The binder covers one continuous patch of its target, the bacterial Multidrug transporter: an exposed strand edge, the methionine-rich face of the helix beside it, and a short loop containing glycine and proline. The strand edge offers backbone hydrogen bonds, the helix mostly greasy side chains plus an arginine. The shapes and the binding outcomes below are all computed; no laboratory affinity measurement stands behind them.

Target: MDMTKILYLGTHGTDDPTRASMPFHMALGAVEGGHAAEINLAGDAVVCIQDKIIESIKGVGMPSLKELMENILNEKVPIYI
Starting binder: MKAELQSIAIDDKGNIFEVYLVEDDDGNLYFVILKNGKPVVEVKAEDFSDYNKSIYAKLLDEEDQ

Backbone model:
């Protein structure tokens, strides 16, 4: 079984909850599968690192962005800007 | 039917993964995941969050052979 490293690109802010959340959700899925994940945030997506802004943001079919971010930080997934 | 790109990722082998949110003519929502332009996962949006970090893992692993 080969471990893979995946870079997830985030480009949308919290005005688009589904697109904002997707990089984090996908990255957590990769980590749970035994792979390495990293997230690169660009443009409007940079606001997603602010706890107060993400508290009520929820994308379609995913946990809240706050929950996703908490799990990302607990798993020590690198976030680059 | 319309499809909107939600995310792009690339792995360290050069594979490109895209997630689309798709709405069919009846208004049903589902996500389609493409690997290198080919649809490899299709899941109802309502099932997505309970779902399937193991499918993401399988999706990443299936091309290692």
């Amino acid at each position: 079984m080969d471990m893979t490293k995946i870079l997830y690109l985030g480009t949308h802010g919290t005005d688009d909850p589904t697109r904002a959340s997707m990089p984090f959700h996908m990255a957590l899925g990769a980590v749970e599968g035994g792979h390495a994940a990293e997230i690169n945030l660009a443009g409007d997506a940079v606001v997603c690192i602010q706890d107060k802004i993400i508290e009520s943001i929820k994308g379609v079919g995913m946990p809240s962005l706050k929950e996703l971010m908490e799990n990302i930080l607990n798993e020590k997934v690198p976030i680059y800007i | 039917m319309k499809a909107e790109l939600q995310s792009i990722a690339i792995d360290d082998k050069g594979n490109i993964f895209e997630v689309y949110l798709v709405e069919d003519d009846d208004g049903n929502l589902y996500f389609v995941i493409l690997k290198n332009g080919k649809p490899v996962v299709e899941v109802k949006a309502e099932d997505f969050s309970d779902y399937n970090k193991s499918i993401y893992a399988k999706l990443l692993d299936e091309e290692d052979q």

The strand edge is target Thr4 to Leu9, the helix face runs from Thr18 to Gly33, and the loop spans Val60 to Pro63. The binder lays strands 1 and 2 along the first two and sets helix 1 across the helix and loop. The starting design is the first baseline. Each step edits the current baseline, and a change is carried forward only if the step comes out ahead.

Step 1: positions 9 and 12

Q: The changes are p.Ala9Ile on strand 2 and p.Asp12Trp in the loop after it. Ala9 rests on target Tyr8; Asp12 pairs with target Lys5 through backbone and side chain. What follows?

A: The design is less likely to bind, by the model, so the baseline stays. Ile9 adds target Met26 and Trp12 leans on target Thr4, Ile6 and His35, but the Lys5 bonds vanish, as do the backbone bonds of Ile8 and Ile10 to the target strand. That lost pairing is a likely cost of the added bulk.

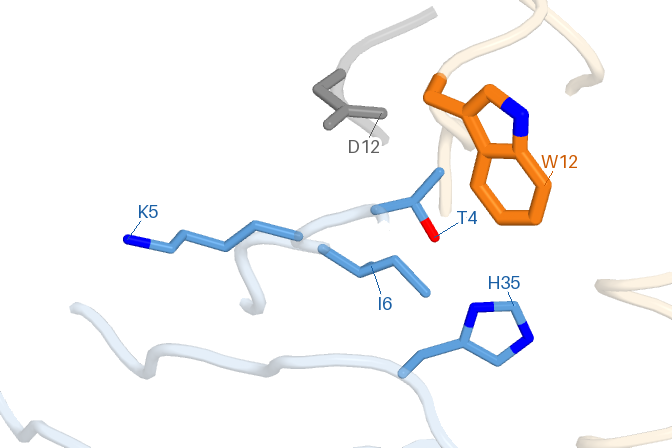
The change p.Asp12Trp near target Thr4, Lys5, Ile6 and His35, with the old side chain gray, the new one orange and target residues blue. Here and below, any dashes link polar atoms that lie close in one sampled model; the description keeps to bonds found in a majority of the models.

Step 2: positions 8, 10, 56 and 64

Q: The changes are p.Ile8Val and p.Ile10Met on strand 2, and p.Tyr56Phe and p.Asp64Arg on helix 1. Residues 8 and 10 pair by backbone with target Leu9 and Leu7, Tyr56 lies on target Met26 and Gly29, and Asp64 has no steady contact. Does the ranking move?

A: It ranks level with the baseline, which stays. Both backbone pairings survive, and Phe56 still covers Met26 and Gly29 while reaching target Ile6, Tyr8 and Ala30. Probably the similar greasy character of the new side chains keeps the fit.

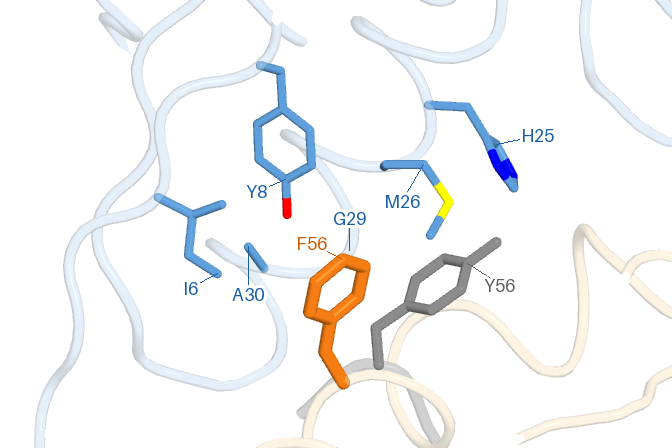
The change p.Tyr56Phe beside target Ile6, Tyr8, His25, Met26, Gly29 and Ala30.

Step 3: positions 6, 10, 48 and 57

Q: The changes are p.Gln6Asp, p.Ile10Gln, p.Phe48Thr and p.Ala57His. Gln6, in a loop, touches target Met22; Ile10 pairs with target Leu7; on helix 1, Phe48 covers target Met22, His25 and Met62, and Ala57 only grazes Gly33 and His35. What becomes of the complex?

A: It scores far below the baseline, which stays. The model finds no docked arrangement it trusts, so there are no new contacts to interpret. Losing greasy surface at 10 and 48 may contribute, but the four changes can't be separated.

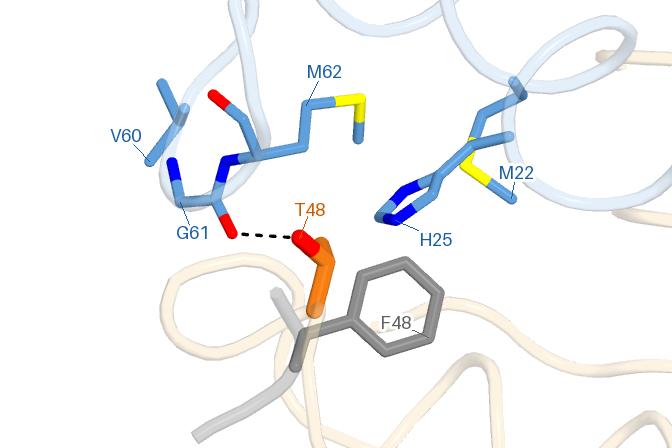
The change p.Phe48Thr near target Met22, His25, Val60, Gly61 and Met62.

Step 4: position 7

Q: The change is p.Ser7Leu, in the loop between strands 1 and 2. Ser7 touches only target Met22. What does the larger side chain do?

A: The design is more likely to bind, by the model, and becomes the baseline. Leu7 covers target Tyr8, Met22, Pro23 and Met26. A greasy side chain probably suits this nonpolar patch better than small, polar serine.

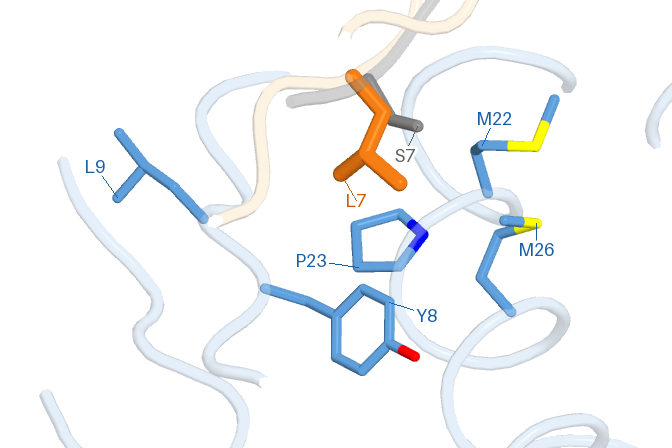
The change p.Ser7Leu among target Tyr8, Leu9, Met22, Pro23 and Met26.

Step 5: position 9

Q: The change is p.Ala9Glu, on strand 2, where Ala9 rests on target Tyr8. Can the spot take a longer, charged side chain?

A: In the prediction it comes out behind, and the baseline stays. Glu9 touches target Ile6 and Tyr8, yet the backbone bonds from Ile8 and Ile10 to the target strand disappear, as in step 1. That loss is the likeliest reason.

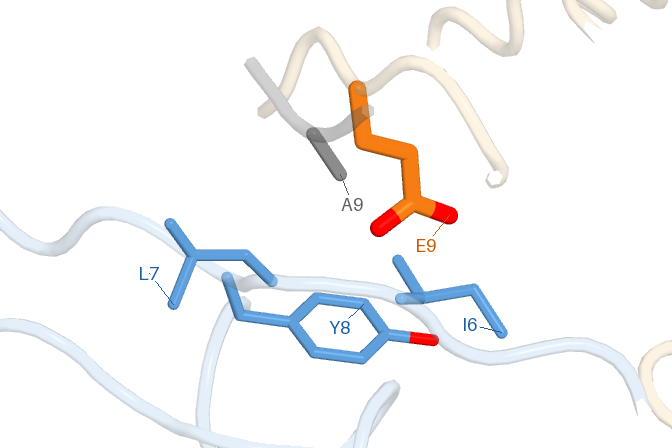
The change p.Ala9Glu close to target Ile6, Leu7 and Tyr8.

Step 6: positions 5, 31, 33 and 48

Q: The changes are p.Leu5Met on strand 1, p.Phe31Tyr and p.Ile33Val on strand 4, and p.Phe48Tyr on helix 1. The backbone of Leu5 bonds to target Arg19, Phe31 covers Thr18 and Met22, Ile33 grazes Met26, and Phe48 spans Met22, His25, Met26, Gly61 and Met62. How does the set fare?

A: Far less likely to bind, by the model; the baseline stays. Met5 keeps its bond and Tyr31 adds one to the backbone of target Val60, but Tyr48 holds only Met22 and His25, and Ile8 loses its pairing with target Leu9. The shrunken contact at 48 may matter, though no single change can be blamed.

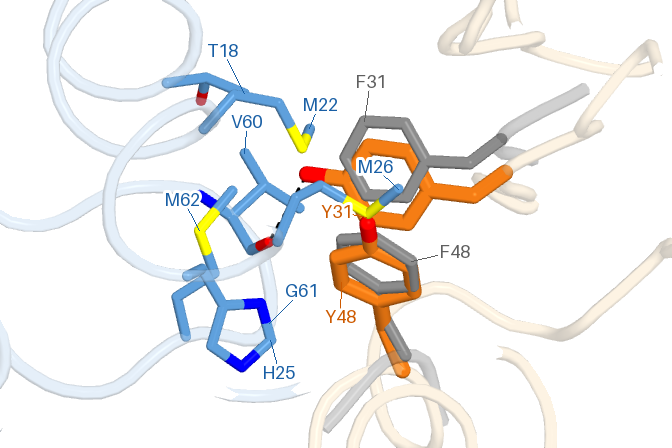
The changes p.Phe48Tyr and p.Phe31Tyr near target Thr18, Met22, His25, Met26, Val60, Gly61 and Met62.

Step 7: position 65

Q: The change is p.Gln65Asn, in the tail after helix 1, where Gln65 has no steady target contact. Does it register?

A: The two designs tie in the prediction, and the baseline stays. Asn65 makes no steady contact either, which probably explains the tie.

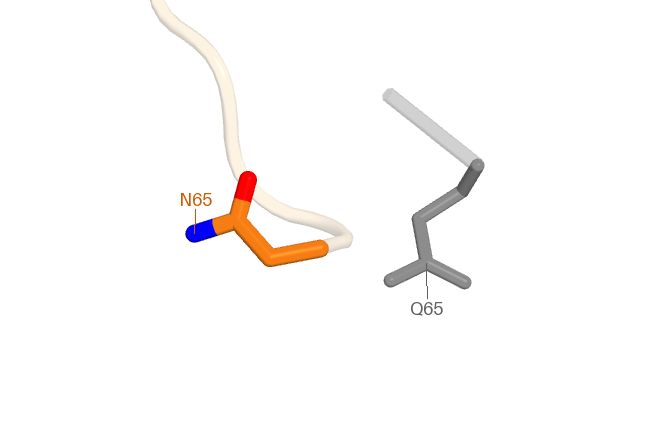
The change p.Gln65Asn, with the old binder laid onto the new pose and no target residue close enough to be drawn.

Step 8: positions 11, 31, 49 and 56

Q: The changes are p.Asp11Glu on strand 2, p.Phe31Tyr on strand 4, and p.Ser49Ala and p.Tyr56Thr on helix 1. Asp11 touches target Thr4 and Ile6, Phe31 covers Thr18 and Met22, and Ser49 pairs by backbone with Gly61. Tyr56 covers Ile6, Met26, Gly29 and Ala30 and hydrogen-bonds to Tyr8 and the backbone of Met26. What is the net effect?

A: It scores about even with the baseline, which stays. Glu11 keeps Thr4, Tyr31 gains the Val60 backbone bond and Ala49 keeps its pairing, while Thr56 retains only Gly29 and Ala30. Gains may offset losses, but the contacts don't settle it.

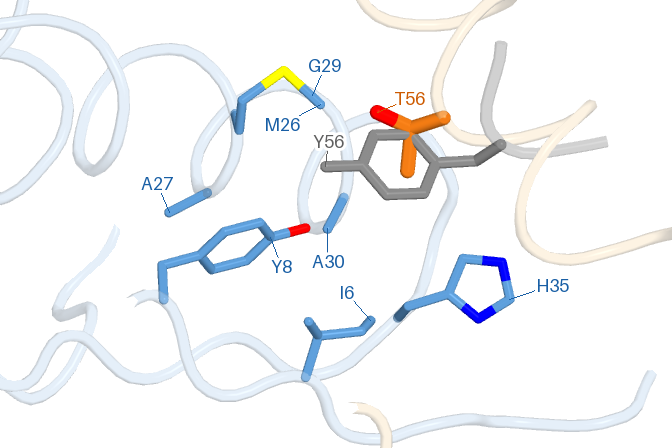
The change p.Tyr56Thr facing target Ile6, Tyr8, Met26, Ala27, Gly29, Ala30 and His35.

Step 9: positions 5 and 61

Q: The changes are p.Leu5His on strand 1 and p.Asp61Glu on helix 1. The backbone of Leu5 bonds to target Arg19; Asp61 has no steady contact. Can such quiet positions matter?

A: This pair ranks higher and becomes the baseline. His5 keeps the backbone bond, Glu61 still touches nothing steadily, and Ile8 now also rests on target Leu9. The contacts don't explain the gain, nor which change brings it.

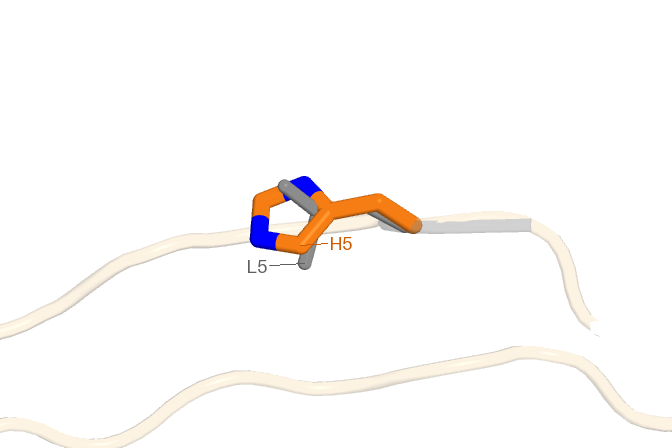
The change p.Leu5His, with no target residue close enough to be drawn.

Step 10: positions 28 and 31

Q: The changes are p.Asn28Glu and p.Phe31Tyr, both on strand 4. Asn28 has no steady contact; Phe31 covers target Thr18 and Met22. Does the pair shift the ranking?

A: No real difference appears in the prediction, so the baseline stays. Tyr31 keeps both contacts and adds a bond to the backbone of Val60. The ring is preserved, which probably helps it fit, but the extra bond brings no visible gain here.

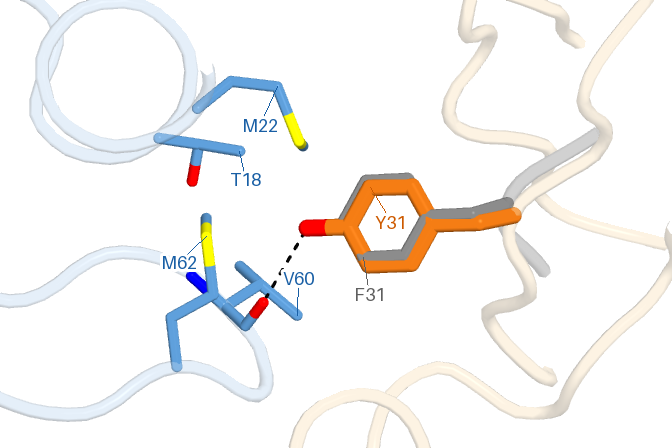
The change p.Phe31Tyr beside target Thr18, Met22, Val60 and Met62.

Step 11: positions 4, 31, 45 and 52

Q: The changes are p.Glu4Asp on strand 1, p.Phe31His on strand 4, and p.Ala45Val and p.Asn52His on helix 1. Glu4 forms a salt bridge with target Arg19, Phe31 covers Thr18 and Met22, Ala45 grazes Val60 and Gly61, and Asn52 bonds to the backbone of His25 and touches Gly29. What happens?

A: The design ranks far lower, and the baseline stays. Asp4 hardly reaches Arg19, His31 keeps only Met22, Val45 is no closer than before, and His52 trades His25 for Glu32. The shorter acid probably costs the salt bridge, but blame for the whole drop is shared.

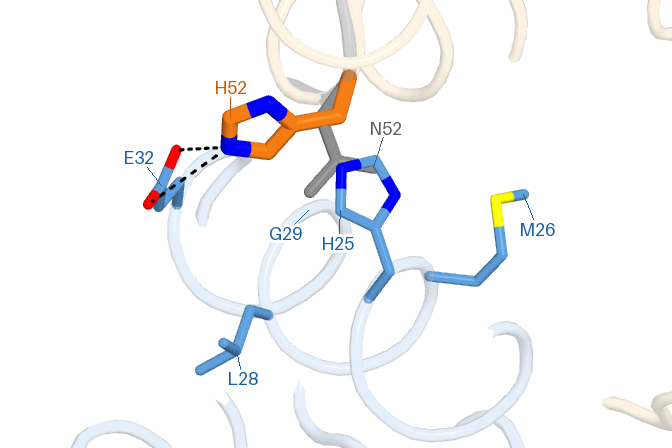
The change p.Asn52His near target His25, Met26, Leu28, Gly29 and Glu32.

Step 12: positions 4, 7, 8 and 56

Q: The changes are p.Glu4Asp, p.Leu7Asp, p.Ile8Val and p.Tyr56Phe. Glu4 bridges to target Arg19; Leu7 covers Tyr8, Met22, Pro23 and Met26; Ile8 pairs with and rests on Leu9; Tyr56 covers the helix and bonds to Tyr8 and the backbone of Met26. What does the set do?

A: It comes out far behind in the prediction, so the baseline stays. The salt bridge goes, Asp7 keeps only Met22 and Pro23, Val8 holds its place, and Phe56 keeps much of its surface but neither hydrogen bond. A charge at greasy position 7 is a plausible culprit, though not an isolated one.

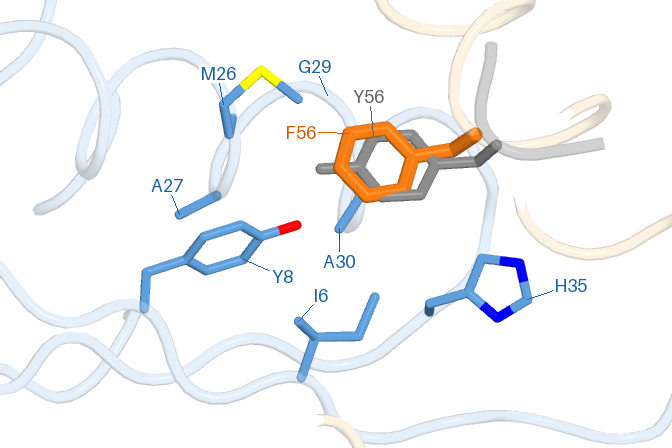
The change p.Tyr56Phe facing target Ile6, Tyr8, Met26, Ala27, Gly29, Ala30 and His35.

Step 13: position 8

Q: The change is p.Ile8Thr, on strand 2. Ile8 pairs by backbone with target Leu9 and rests on it. Is the greasy side chain needed?

A: The model sees the two as equals, and the baseline stays. Thr8 loses the side-chain contact but keeps the backbone pairing, which probably matters more here.

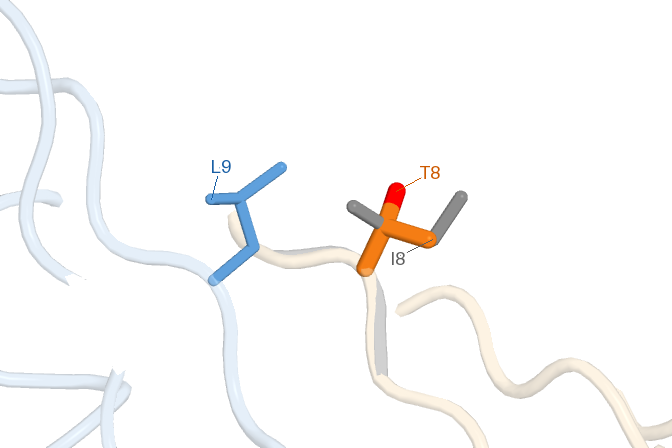
The change p.Ile8Thr beside target Leu9.

Step 14: positions 52 and 56

Q: The changes are p.Asn52Gln and p.Tyr56Ser on helix 1. Asn52 bonds to the backbone of target His25 and touches Gly29; Tyr56 covers Ile6, Met26, Gly29 and Ala30, with bonds to Tyr8 and the backbone of Met26. How does the pair score?

A: Below the baseline, which stays. Gln52 reproduces the old contacts. Ser56 bonds to the backbone of Gly29 and Ala30 but gives up the broad coverage, probably because it is small and has no ring.

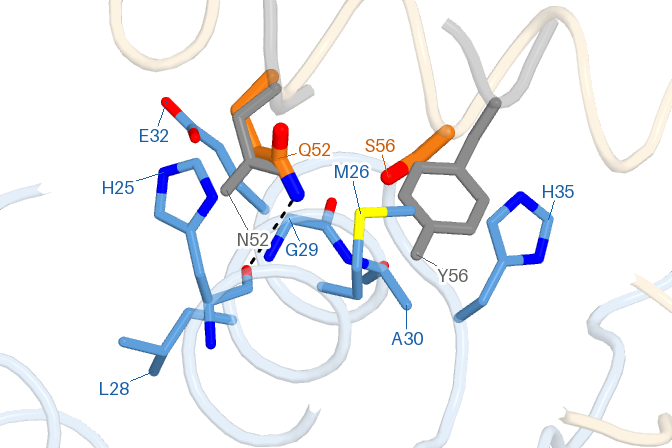
The changes p.Tyr56Ser and p.Asn52Gln near target His25, Met26, Leu28, Gly29, Ala30, Glu32 and His35.

Step 15: position 19

Q: The change is p.Val19Pro, on strand 3, where Val19 touches target Met22. What does proline do here?

A: Alone, it makes the design far less likely to bind, by the model; the baseline stays. Pro19 touches both Met22 and Met26, so the local contact isn't the problem. Elsewhere the Glu4 salt bridge to target Arg19 and the Gln6 contact with Met22 are lost, a possible reason.

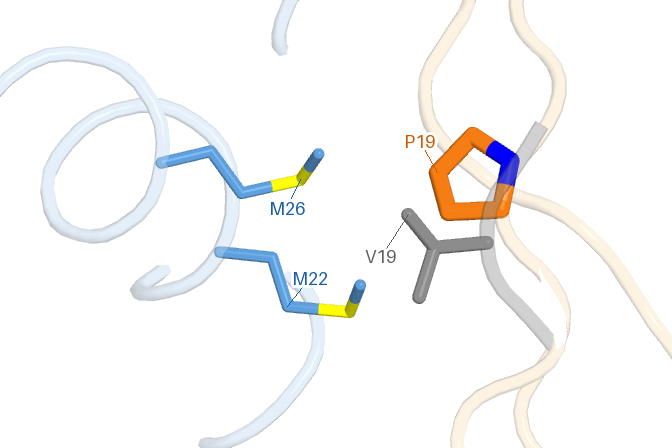
The change p.Val19Pro against target Met22 and Met26.

Step 16: positions 5, 7, 9 and 11

Q: The changes are p.His5Asp, p.Leu7Met, p.Ala9Met and p.Asp11Gln. The backbone of His5 bonds to target Arg19; Leu7 covers Tyr8, Met22, Pro23 and Met26; Ala9 rests on Tyr8; Asp11 touches Thr4 and Ile6. Does the set help?

A: It ranks lower, and the baseline stays. Met7 matches leucine's contacts, Met9 adds Met26 and Gln11 bonds to Thr4, but Asp5 loses Arg19 and touches target His12 instead. That lost bond may weigh, though the changes aren't separated.

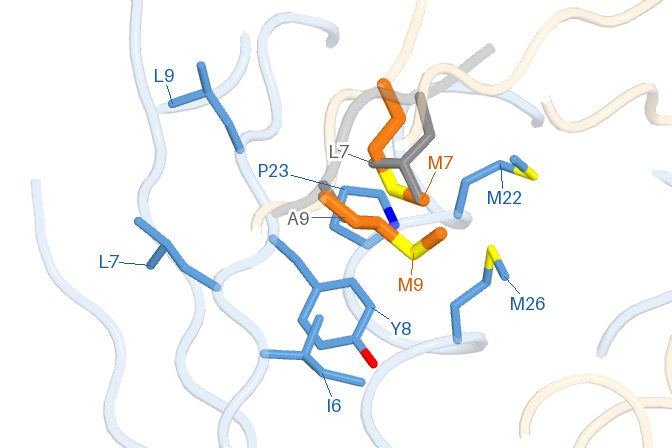
The changes p.Leu7Met and p.Ala9Met among target Ile6, Leu7, Tyr8, Leu9, Met22, Pro23 and Met26.

Step 17: positions 6 and 49

Q: The changes are p.Gln6Thr in the first loop and p.Ser49Asn on helix 1. Gln6 touches target Met22; Ser49 pairs by backbone with Gly61. Do they improve matters?

A: The pair scores below the baseline, which stays. Thr6 adds Arg19, and Asn49 keeps its pairing while gaining a bond to His25 and contact with Pro63. Those gains don't explain the drop; small losses at Phe48 and Lys53 are the only hint.

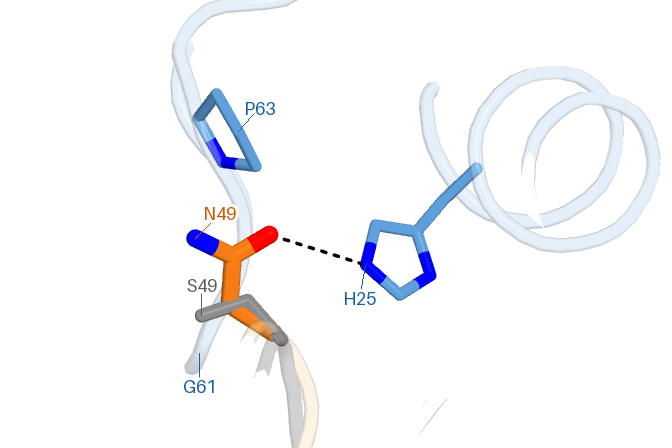
The change p.Ser49Asn near target His25, Gly61 and Pro63.

Step 18: positions 31 and 56

Q: The changes are p.Phe31Trp on strand 4 and p.Tyr56Arg on helix 1. Phe31 covers target Thr18 and Met22; Tyr56 covers Ile6, Met26, Gly29 and Ala30 and bonds to Tyr8 and the backbone of Met26. What results?

A: Far less likely to bind, by the model, so the baseline stays. Trp31 even adds Met62, but Arg56 merely skims Gly29 and His35. Swapping a ring for a charge on this largely nonpolar surface is the probable cost, though the two changes come together.

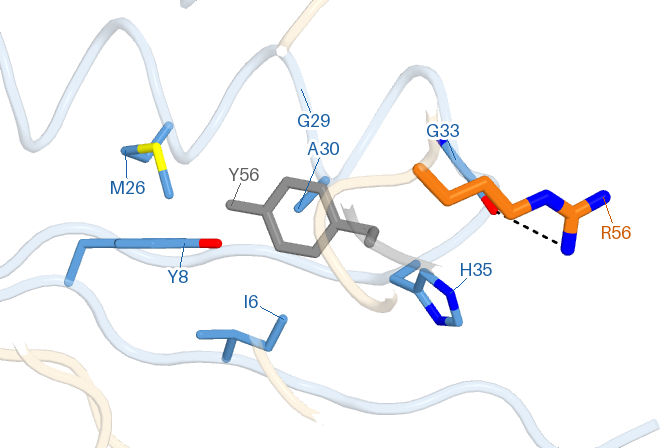
The change p.Tyr56Arg near target Ile6, Tyr8, Met26, Gly29, Ala30, Gly33 and His35.

Step 19: positions 8, 19, 31 and 49

Q: The changes are p.Ile8Thr, p.Val19Pro, p.Phe31Tyr and p.Ser49Ala. Ile8 pairs with and rests on target Leu9, Val19 touches Met22, Phe31 covers Thr18 and Met22, and Ser49 pairs by backbone with Gly61. All four have appeared before; what do they do together?

A: The set comes out ahead in the prediction and becomes the baseline. Thr8 and Ala49 keep their pairings, Pro19 touches Met22 and Met26, and Tyr31 bonds to the backbone of Val60. Unlike in step 15, the Glu4 salt bridge holds, which may be why proline is tolerated; the gain belongs to the set.

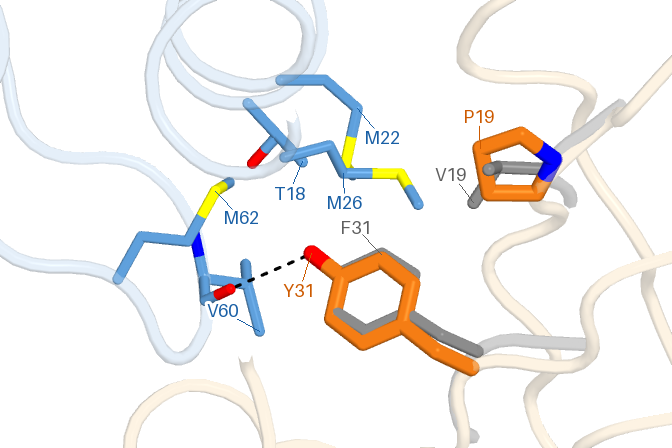
The changes p.Phe31Tyr and p.Val19Pro near target Thr18, Met22, Met26, Val60 and Met62.

This last baseline is the overall best, and it ranks far above the starting design in the prediction.

Final binder: MKAEHQLTAIDDKGNIFEPYLVEDDDGNLYYVILKNGKPVVEVKAEDFADYNKSIYAKLLEEEDQ

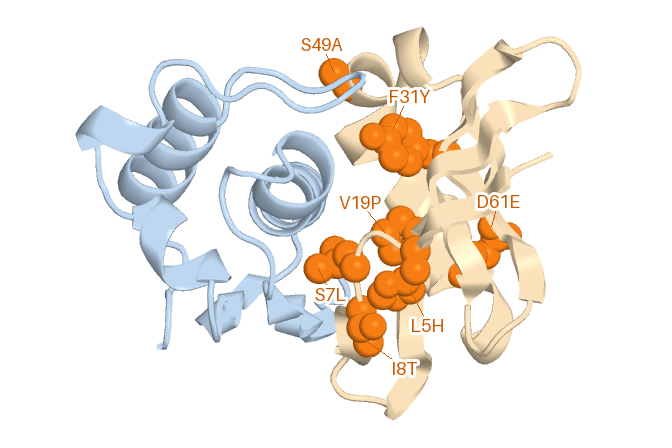
The whole final complex, with the target pale blue, the binder pale orange and the side chains that differ from the start as orange spheres.

What this target wants from a binder, as far as the predictions favor anything, is a paired strand, a greasy cover and one well-placed acid.

Along the target strand, backbone pairing at binder positions 8, 10 and 12 carries the edge. Position 8 accepts threonine on its own, so its side chain is negotiable. Keep position 9 small: glutamate alone ranks lower, and the sets with isoleucine or methionine there do too.

Over the target helix, position 7 favors leucine, the clearest single gain. Aromatic residues look best at 48 and 56. Phenylalanine at 56 holds level in one set and falls in another, and even threonine once holds level, so tyrosine there is a preference, not a rule. At 31, tyrosine is tolerated and belongs to the final winning set; the sets with histidine or tryptophan fall far behind.

Keep glutamate at 4 to reach target Arg19; both sets with aspartate fall far behind. At 5, preserve the backbone bond to the same arginine. At 49, alanine suffices, since the backbone makes the bond to target Gly61.

Avoid placing charge in the greasy patches at 7 and 56, a caution drawn from combined changes. Finally, test changes in context: proline at 19 fails badly alone yet sits in the best design.